# A nanobody against a cyanobacterial DUF4926 protein

The target is a DUF4926 domain-containing protein from Cyanophyceae, and the sequence here may be just one domain of it. The binding site combines a leucine-rich face of its strands with neighbouring loops and a little helix. All structures and binding effects below are computed, not measured.

Target sequence: MILDIGSLVLVRYPDYAAGRLGYVEGRETGGRWLIRLNPLDKERQTLLLSLEEIDFEVLRSPQN

Starting nanobody: QVQLVESGGGLVQAGGSLRLSCAASGRTDGVTIMGWFRQAPGKERESVAAIEVPDGRTHYADSVKGRFTISRDNSKNTVYLQMNSLKPEDTAVYYCAAFAPRSTSRRRDFSYWGQGTQVTVSS

Computed backbone of the complex, before any changes:
């Protein structure tokens, strides 16, 4: 599995987002990654998380 | 612990259809994601389709969009993969997977996998 923009990830942490799928949107400084979670039916906006690699698991490499 | 049993694999001609089933049993209350992965000989296992259990949101690999559909029967903890317009490139062992992240395990996810079902698409 390749970790890069467009990877599908499973979020492990923080607890309020744990267990959700998201996509890598960008790389940040300090070895962190921006993870985009599409809103649940109850949420009004996309959730964007700044996570370390230990905070998620890559499930699919980037497409195309 | 979660047990997963796949069924529905087989041999089919290109252009045909198959429906895979995956029955989950055991302690399924912590499962947040169920999905299908596939592995062709000499390749890494790849995510094909996934469904988020709370709201039913689905995710597909680009190579299967429009041809495969994942669905879940909430009353039975069963997920399905409807595979239409099959191509020889879809030939692989298909695995059902379930993910049950638990905070008490210090961010170690519990992933559970079936034994796999062979899908073979002949030209």
């Amino acid at each position: 599995m390749i970790l890069d923009i467009g990877s599908l990830v499973l979020v492990r942490y923080p607890d309020y987002a744990a267990g959700r799928l998201g996509y890598v949107e960008g790389r940040e400084t300090g070895g962190r990654w921006l993870i985009r979670l599409n809103p649940l039916d109850k949420e009004r906006q996309t959730l964007l998380l700044s996570l370390e690699e230990i905070d998620f698991e890559v499930l699919r490499s980037p497409q195309n | 612990q979660v047990q997963l049993v796949e069924s529905g694999g087989g041999l089919v001609q290109a252009g045909g259809s198959l429906r895979l089933s995956c029955a989950a049993s055991g302690r399924t209350d912590g499962v947040t994601i169920m999905g299908w992965f596939r592995q062709a000989p000499g390749k890494e296992r790849e995510s094909v389709a996934a469904i988020e259990v709370p709201d039913g949101r689905t995710h597909y690999a680009d190579s299967v969009k429009g041809r495969f559909t994942i669905s879940r029967d909430n009353s039975k903890n069963t997920v399905y993969l409807q595979m239409n317009s099959l191509k020889p490139e879809d030939t692989a062992v298909y695995y059902c997977a379930a993910f049950a992240p638990r905070s008490t395990s210090r961010r170690r996810d519990f992933s559970y996998w079936g034994q796999g079902t062979q899908v073979t698409v002949s030209s």

Residues are numbered sequentially along each chain, not by an antibody scheme. Substitutions are always in the binder. Each design is made from and compared with the best one so far, called the parent.

## CDR1, CDR3 and the strand face

Does T32I + A50R + D55N retain, exceed or fall short of the starting nanobody's predicted binding? It falls far short, with no reliable pose. In the parent, T32 in CDR1 hydrogen-bonds to the backbone of target G19. In CDR2, A50 grazes target L21, and D55 rests on target L40. Isoleucine cannot make that hydrogen bond, and arginine may be too large for position 50, but their effects cannot be separated.

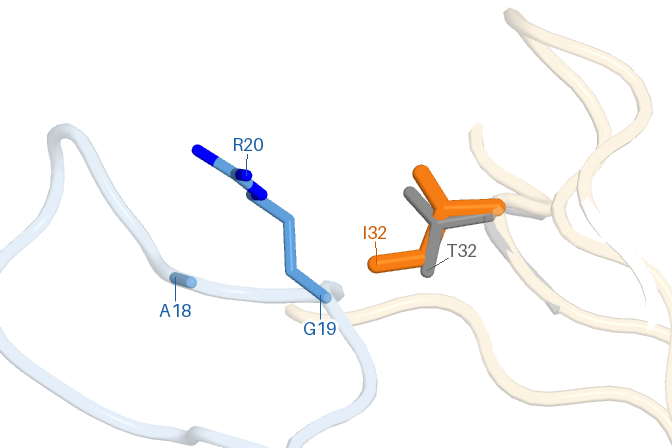
T32I, laid onto the parent's pose near target A18, G19 and R20, with the old side chain gray, the new one orange and target residues blue. Here and below, any dashes link polar atoms that lie close in one sampled model; the discussion ignores those that don't recur across predictions.

Is tighter or looser binding predicted after G30S? Looser, and the placement becomes uncertain. G30 in CDR1 has no steady contact with the target, so contacts do not explain this. Glycine may allow a loop shape that serine disfavors.

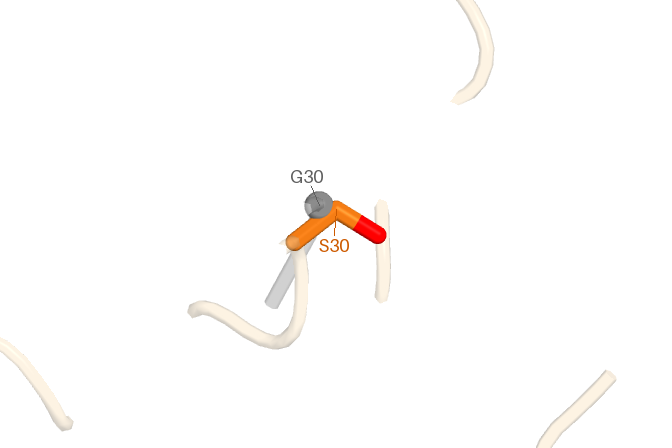
G30S, with no target residue close enough to be drawn.

Is F99L predicted to help, hurt or be neutral? It hurts greatly, leaving no dependable model of the complex. F99 in CDR3 lies against target L10 and L59. Leucine is also hydrophobic, but probably cannot cover this patch as the broad, flat ring does.

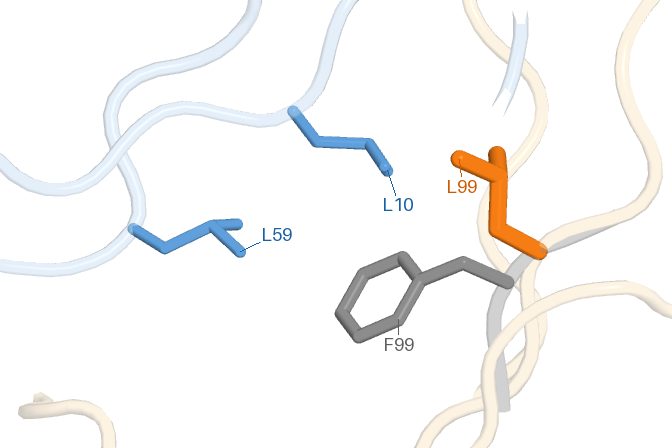
F99L beside target L10 and L59.

Is modelled binding worse or better with F99I + R107Y + D109K? Much worse, again without a settled pose. Of these CDR3 residues, only F99 makes steady target contacts in the parent. Given the previous design, losing its ring is a plausible cause, though the other substitutions may contribute.

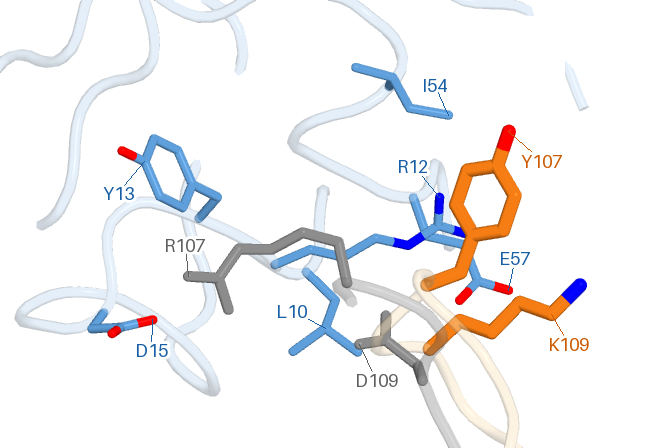
R107Y + D109K, laid onto the parent's pose near target L10, R12, Y13, D15, I54 and E57.

Does I33V match, exceed or fall short of the parent's computed binding? It far exceeds it and becomes the new parent. Valine in CDR1 packs against target L21, as isoleucine did, and binder E52 in CDR2 gains a hydrogen bond to the L21 backbone. Removing one methyl group may let the surfaces settle closer while preserving the hydrophobic contact.

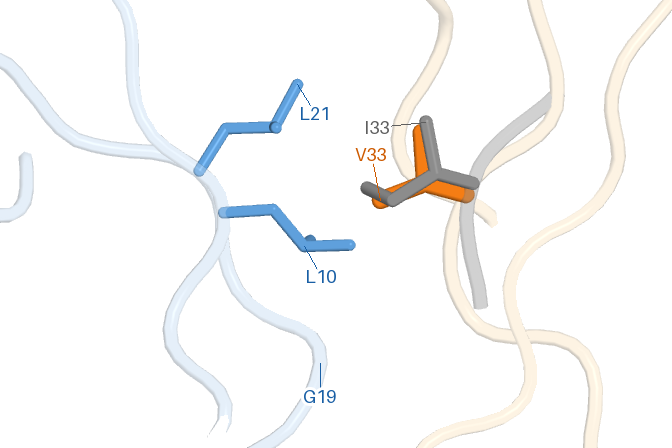
I33V near target L10, G19 and L21.

Should we expect tighter or looser binding after T32N? Looser. Asparagine still touches target G19 but loses threonine's hydrogen bond to its backbone. Binder E52 also loses its bond to target L21, although binder H59 gains contact with target L8. Polarity alone seems insufficient here, perhaps because the threonine hydroxyl has just the right reach.

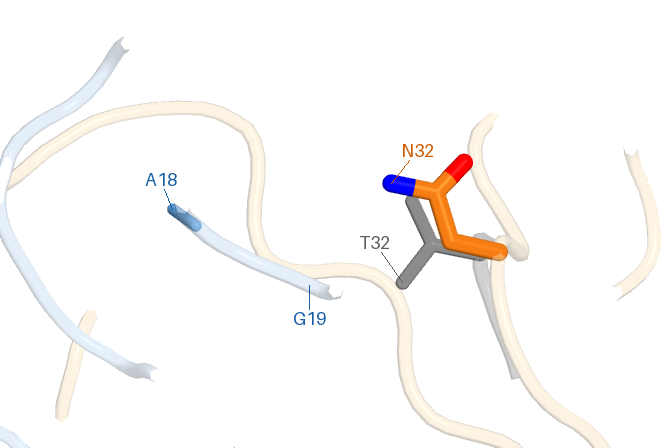
T32N beside target A18 and G19.

## CDR2, CDR3 and the target's loops

How does D55R rate in the prediction: helpful, harmful or neutral? Harmful. Binder D55 sits near the like-charged target D41, so reversing its charge looks attractive. Arginine does contact D41, but forms no salt bridge. The backbones of binder R107 and R108 gain hydrogen bonds to target R12, while binder E52 loses its bond to target L21, suggesting an unfavorable shift in fit.

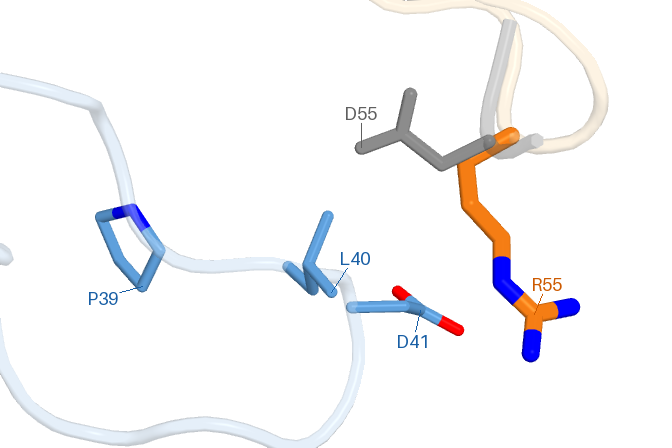
D55R near target P39, L40 and D41.

Is predicted binding worse or better with R57L + F99Y + S103E? Worse. R57 in CDR2 hydrogen-bonds to the backbones of target N38 and P39, which leucine only brushes. Tyrosine at 99 keeps target L10 but trades L59 for G19, and position 103 in CDR3 hardly touches target D15 either way. Binder E52 gains a salt bridge with target R20, while framework S47 loses a hydrogen bond to target R60. No single substitution can be blamed.

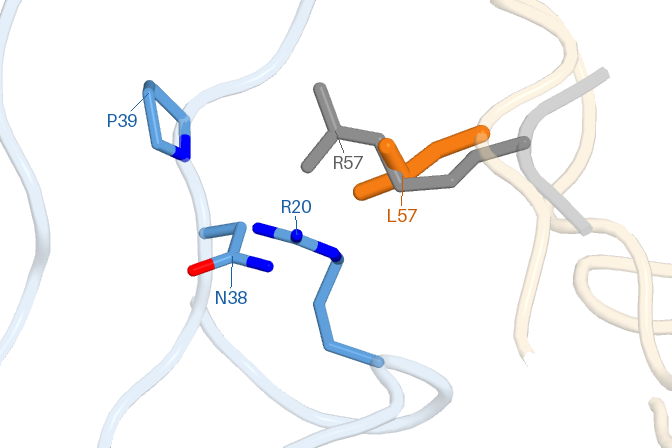
R57L near target R20, N38 and P39.

Does P101Q retain, exceed or fall short of the parent's modelled binding? It falls well short, and the binder cannot be placed with confidence. P101 in CDR3 rests on target G19, where the lack of a side chain exposes the backbone. Compact, rigid proline probably fits there and steadies its own loop better than long, flexible glutamine.

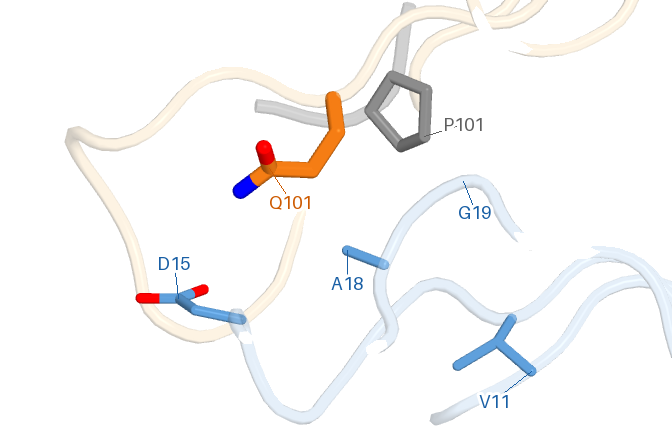
P101Q near target V11, D15, A18 and G19.

Is computed binding tighter or looser after F99H? Far looser, with no trustworthy pose. Histidine keeps a ring, but a smaller and more polar one. Alongside F99L, this suggests that the patch at target L10 and L59 needs both breadth and hydrophobicity.

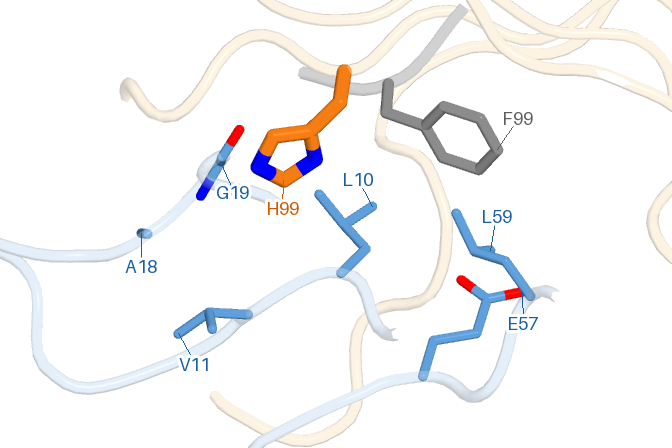
F99H among target L10, V11, A18, G19, E57 and L59.

Would V33L + A50R + R108K be expected to help, hurt or be neutral? It hurts badly, and no clear binding arrangement emerges. Binder V33 and A50 both face target L21, so enlarging them could crowd that leucine. Binder R108 only skims target R12. Both designs containing A50R fare poorly, but neither isolates it.

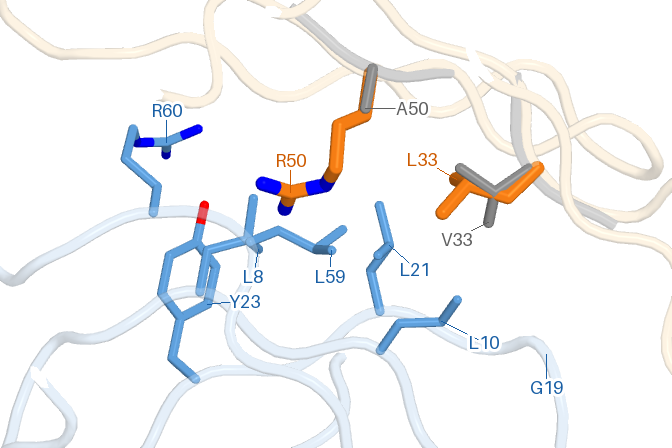
V33L + A50R, laid onto the parent's pose near target L8, L10, L21 and Y23.

Is the prediction worse or better with D55N? Neither, so the parent stays. Asparagine removes the like-charge pairing with target D41 and lightly touches target P39 and L40. Elsewhere, binder E52 loses its bond to target L21, binder F99 leaves target L59, and binder D109 nears the like-charged target E57. These effects may cancel. D55N alone therefore seems unlikely to explain the first design's large loss.

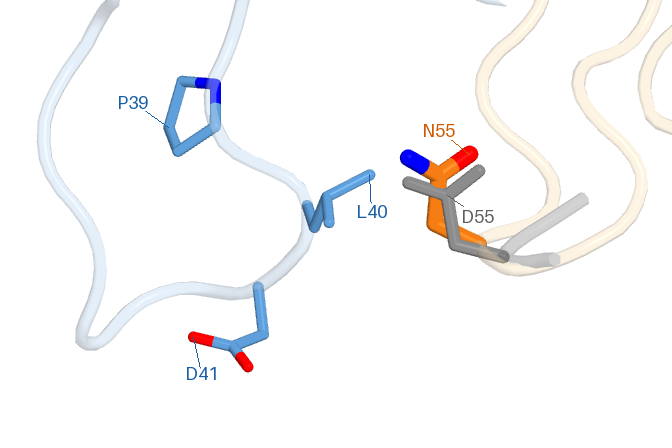
D55N near target P39, L40 and D41.

## The charged edges of the site

Does R57V + A100E + D109V keep, exceed or fall short of the parent's predicted binding? It exceeds it, and all three substitutions are carried forward. V57 gives up arginine's bonds to target N38 and P39, and position 100 has no steady contact before or after. V109 makes new contacts with target L10 and R12. Binder E52 gains a salt bridge with target R20, and binder R107 reaches target Y13 and I54, while binder F99 loses target L59.

Valine plausibly suits the leucine patch better than aspartate, but the credit belongs to the set. The E52 salt bridge also appeared in the design containing R57L, hinting that removing this arginine frees E52 to pair with the target.

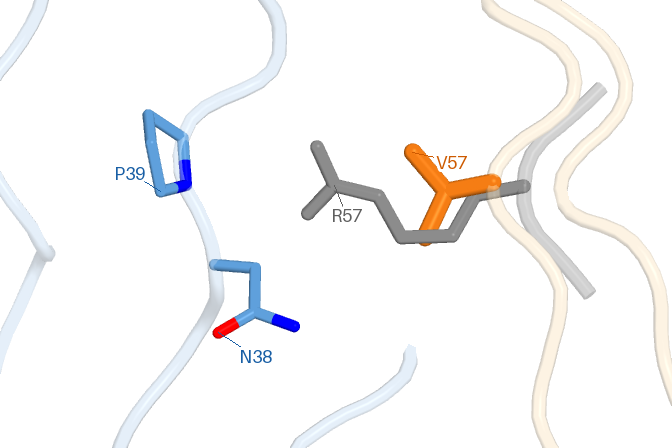
R57V near target N38 and P39.

Is tighter or looser binding expected after R107E? Looser. In this parent, R107 lies against target Y13 and I54 and forms a salt bridge with the target's own D55. Glutamate loses these contacts and just grazes target R12, while binder E52 loses its bond to target L21. The acidic target surface probably repels the new negative charge.

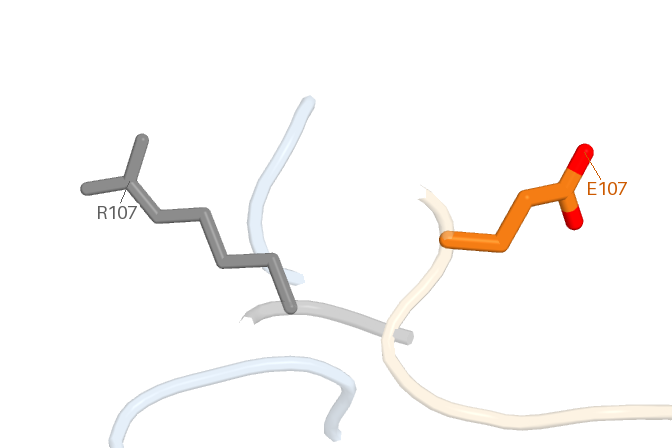
R107E, with the parent laid onto the new pose and no target residue close enough to be drawn.

In the model, does V33T + E52K + D55E help, hurt or make no difference? It hurts severely, and the pose is no longer reliable. Threonine puts a hydroxyl where valine meets target L21. Lysine replaces the glutamate that pairs with target R20 and bonds to the L21 backbone, setting positive against positive. Binder D55, now resting on target L40, is only lengthened. The charge reversal is a likely cause, though it is not tested alone.

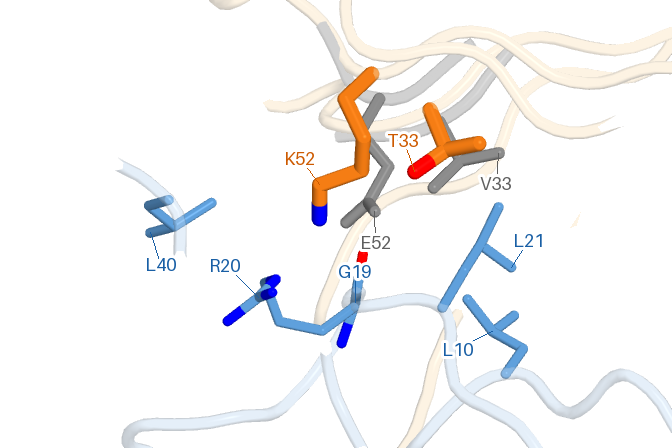
E52K + V33T, laid onto the parent's pose near target L10, G19, R20, L21 and L40.

Is computed binding worse or better with D55E alone? Better, making this the new parent. Glutamate keeps the contact with target L40, binder E52 and V57 now join it there, and binder H59 packs against target Y23. The extra methylene may improve the fit enough to outweigh a like-charge approach to target D41. This also points to V33T or E52K as the trouble in the previous design.

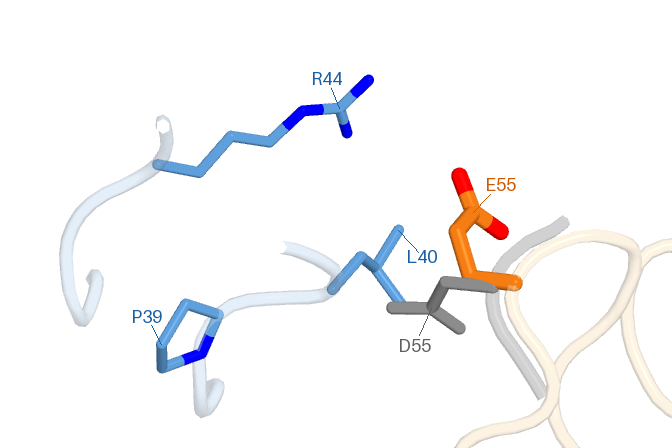
D55E near target P39, L40 and R44.

Does T32L retain, exceed or fall short of the parent's expected binding? It falls far short. Leucine touches target G19 but has no side-chain group to hydrogen-bond with its backbone. Binder E52 also loses its packing on target L40, and binder H59 its packing on target Y23. As with T32N, contact alone appears not to replace threonine's hydroxyl.

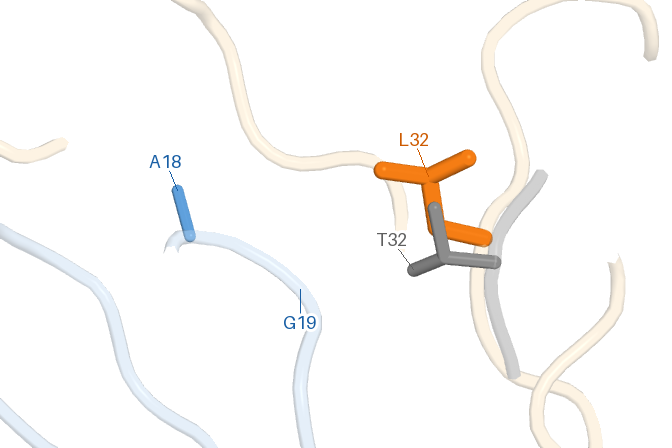
T32L beside target A18 and G19.

Is predicted binding tighter or looser after R107N? Neither, really, and the parent is kept. Asparagine gives up target I54 and the salt bridge with target D55, but stays against target Y13 and hydrogen-bonds to target D15. Positive charge thus seems optional here if another polar contact takes its place.

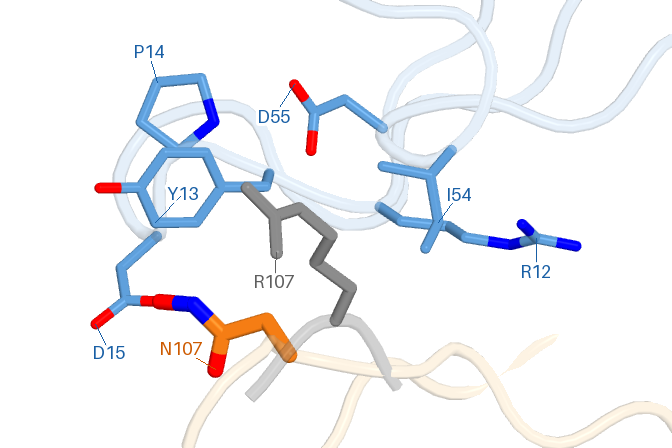
R107N near target Y13, D15, I54 and D55.

## What the target wants

The best design carries I33V + D55E + R57V + A100E + D109V. It has a confidently modelled interface and is predicted to bind far better than the starting nanobody.

Final sequence: QVQLVESGGGLVQAGGSLRLSCAASGRTDGVTVMGWFRQAPGKERESVAAIEVPEGVTHYADSVKGRFTISRDNSKNTVYLQMNSLKPEDTAVYYCAAFEPRSTSRRRVFSYWGQGTQVTVSS

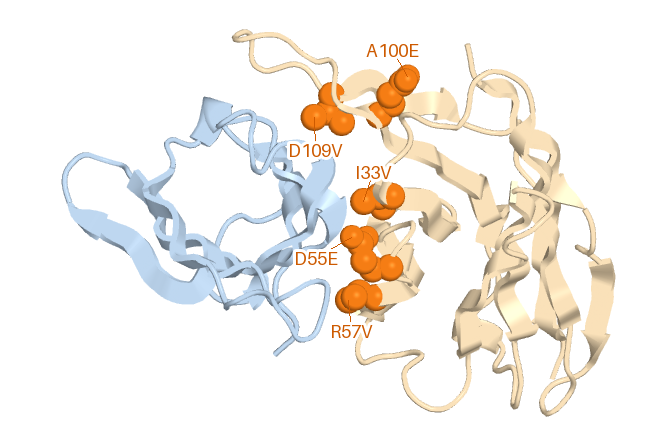
The whole final complex, with the target pale blue, the binder pale orange and side chains that differ from the start as orange spheres.

The predictions favor a close fit around target L10, G19 and L21. On the binder, that means phenylalanine at 99 against L10, a small hydrophobic valine at 33 against L21, and threonine at 32 and proline at 101 against G19. Glycine is preferred over serine at 30, despite making no steady contact.

Around this core, they favor binder E52 paired with target R20 and binder E55 against target L40, where packing seems to matter more than charge matching. Binder V57 and V109 add hydrophobic contacts, though they are supported only as a set with E100. Position 107 accepts arginine or asparagine against target Y13. The binder's framework, left unchanged throughout, also holds target M1, L59, R60 and Q63.

The predictions argue against losing the hydroxyl at binder position 32, shrinking the ring at 99 or making it polar, glutamine at 101, arginine at 55 and glutamate at 107. Arginine at 50 and lysine at 52 also look risky, although they appear only in combination with other substitutions.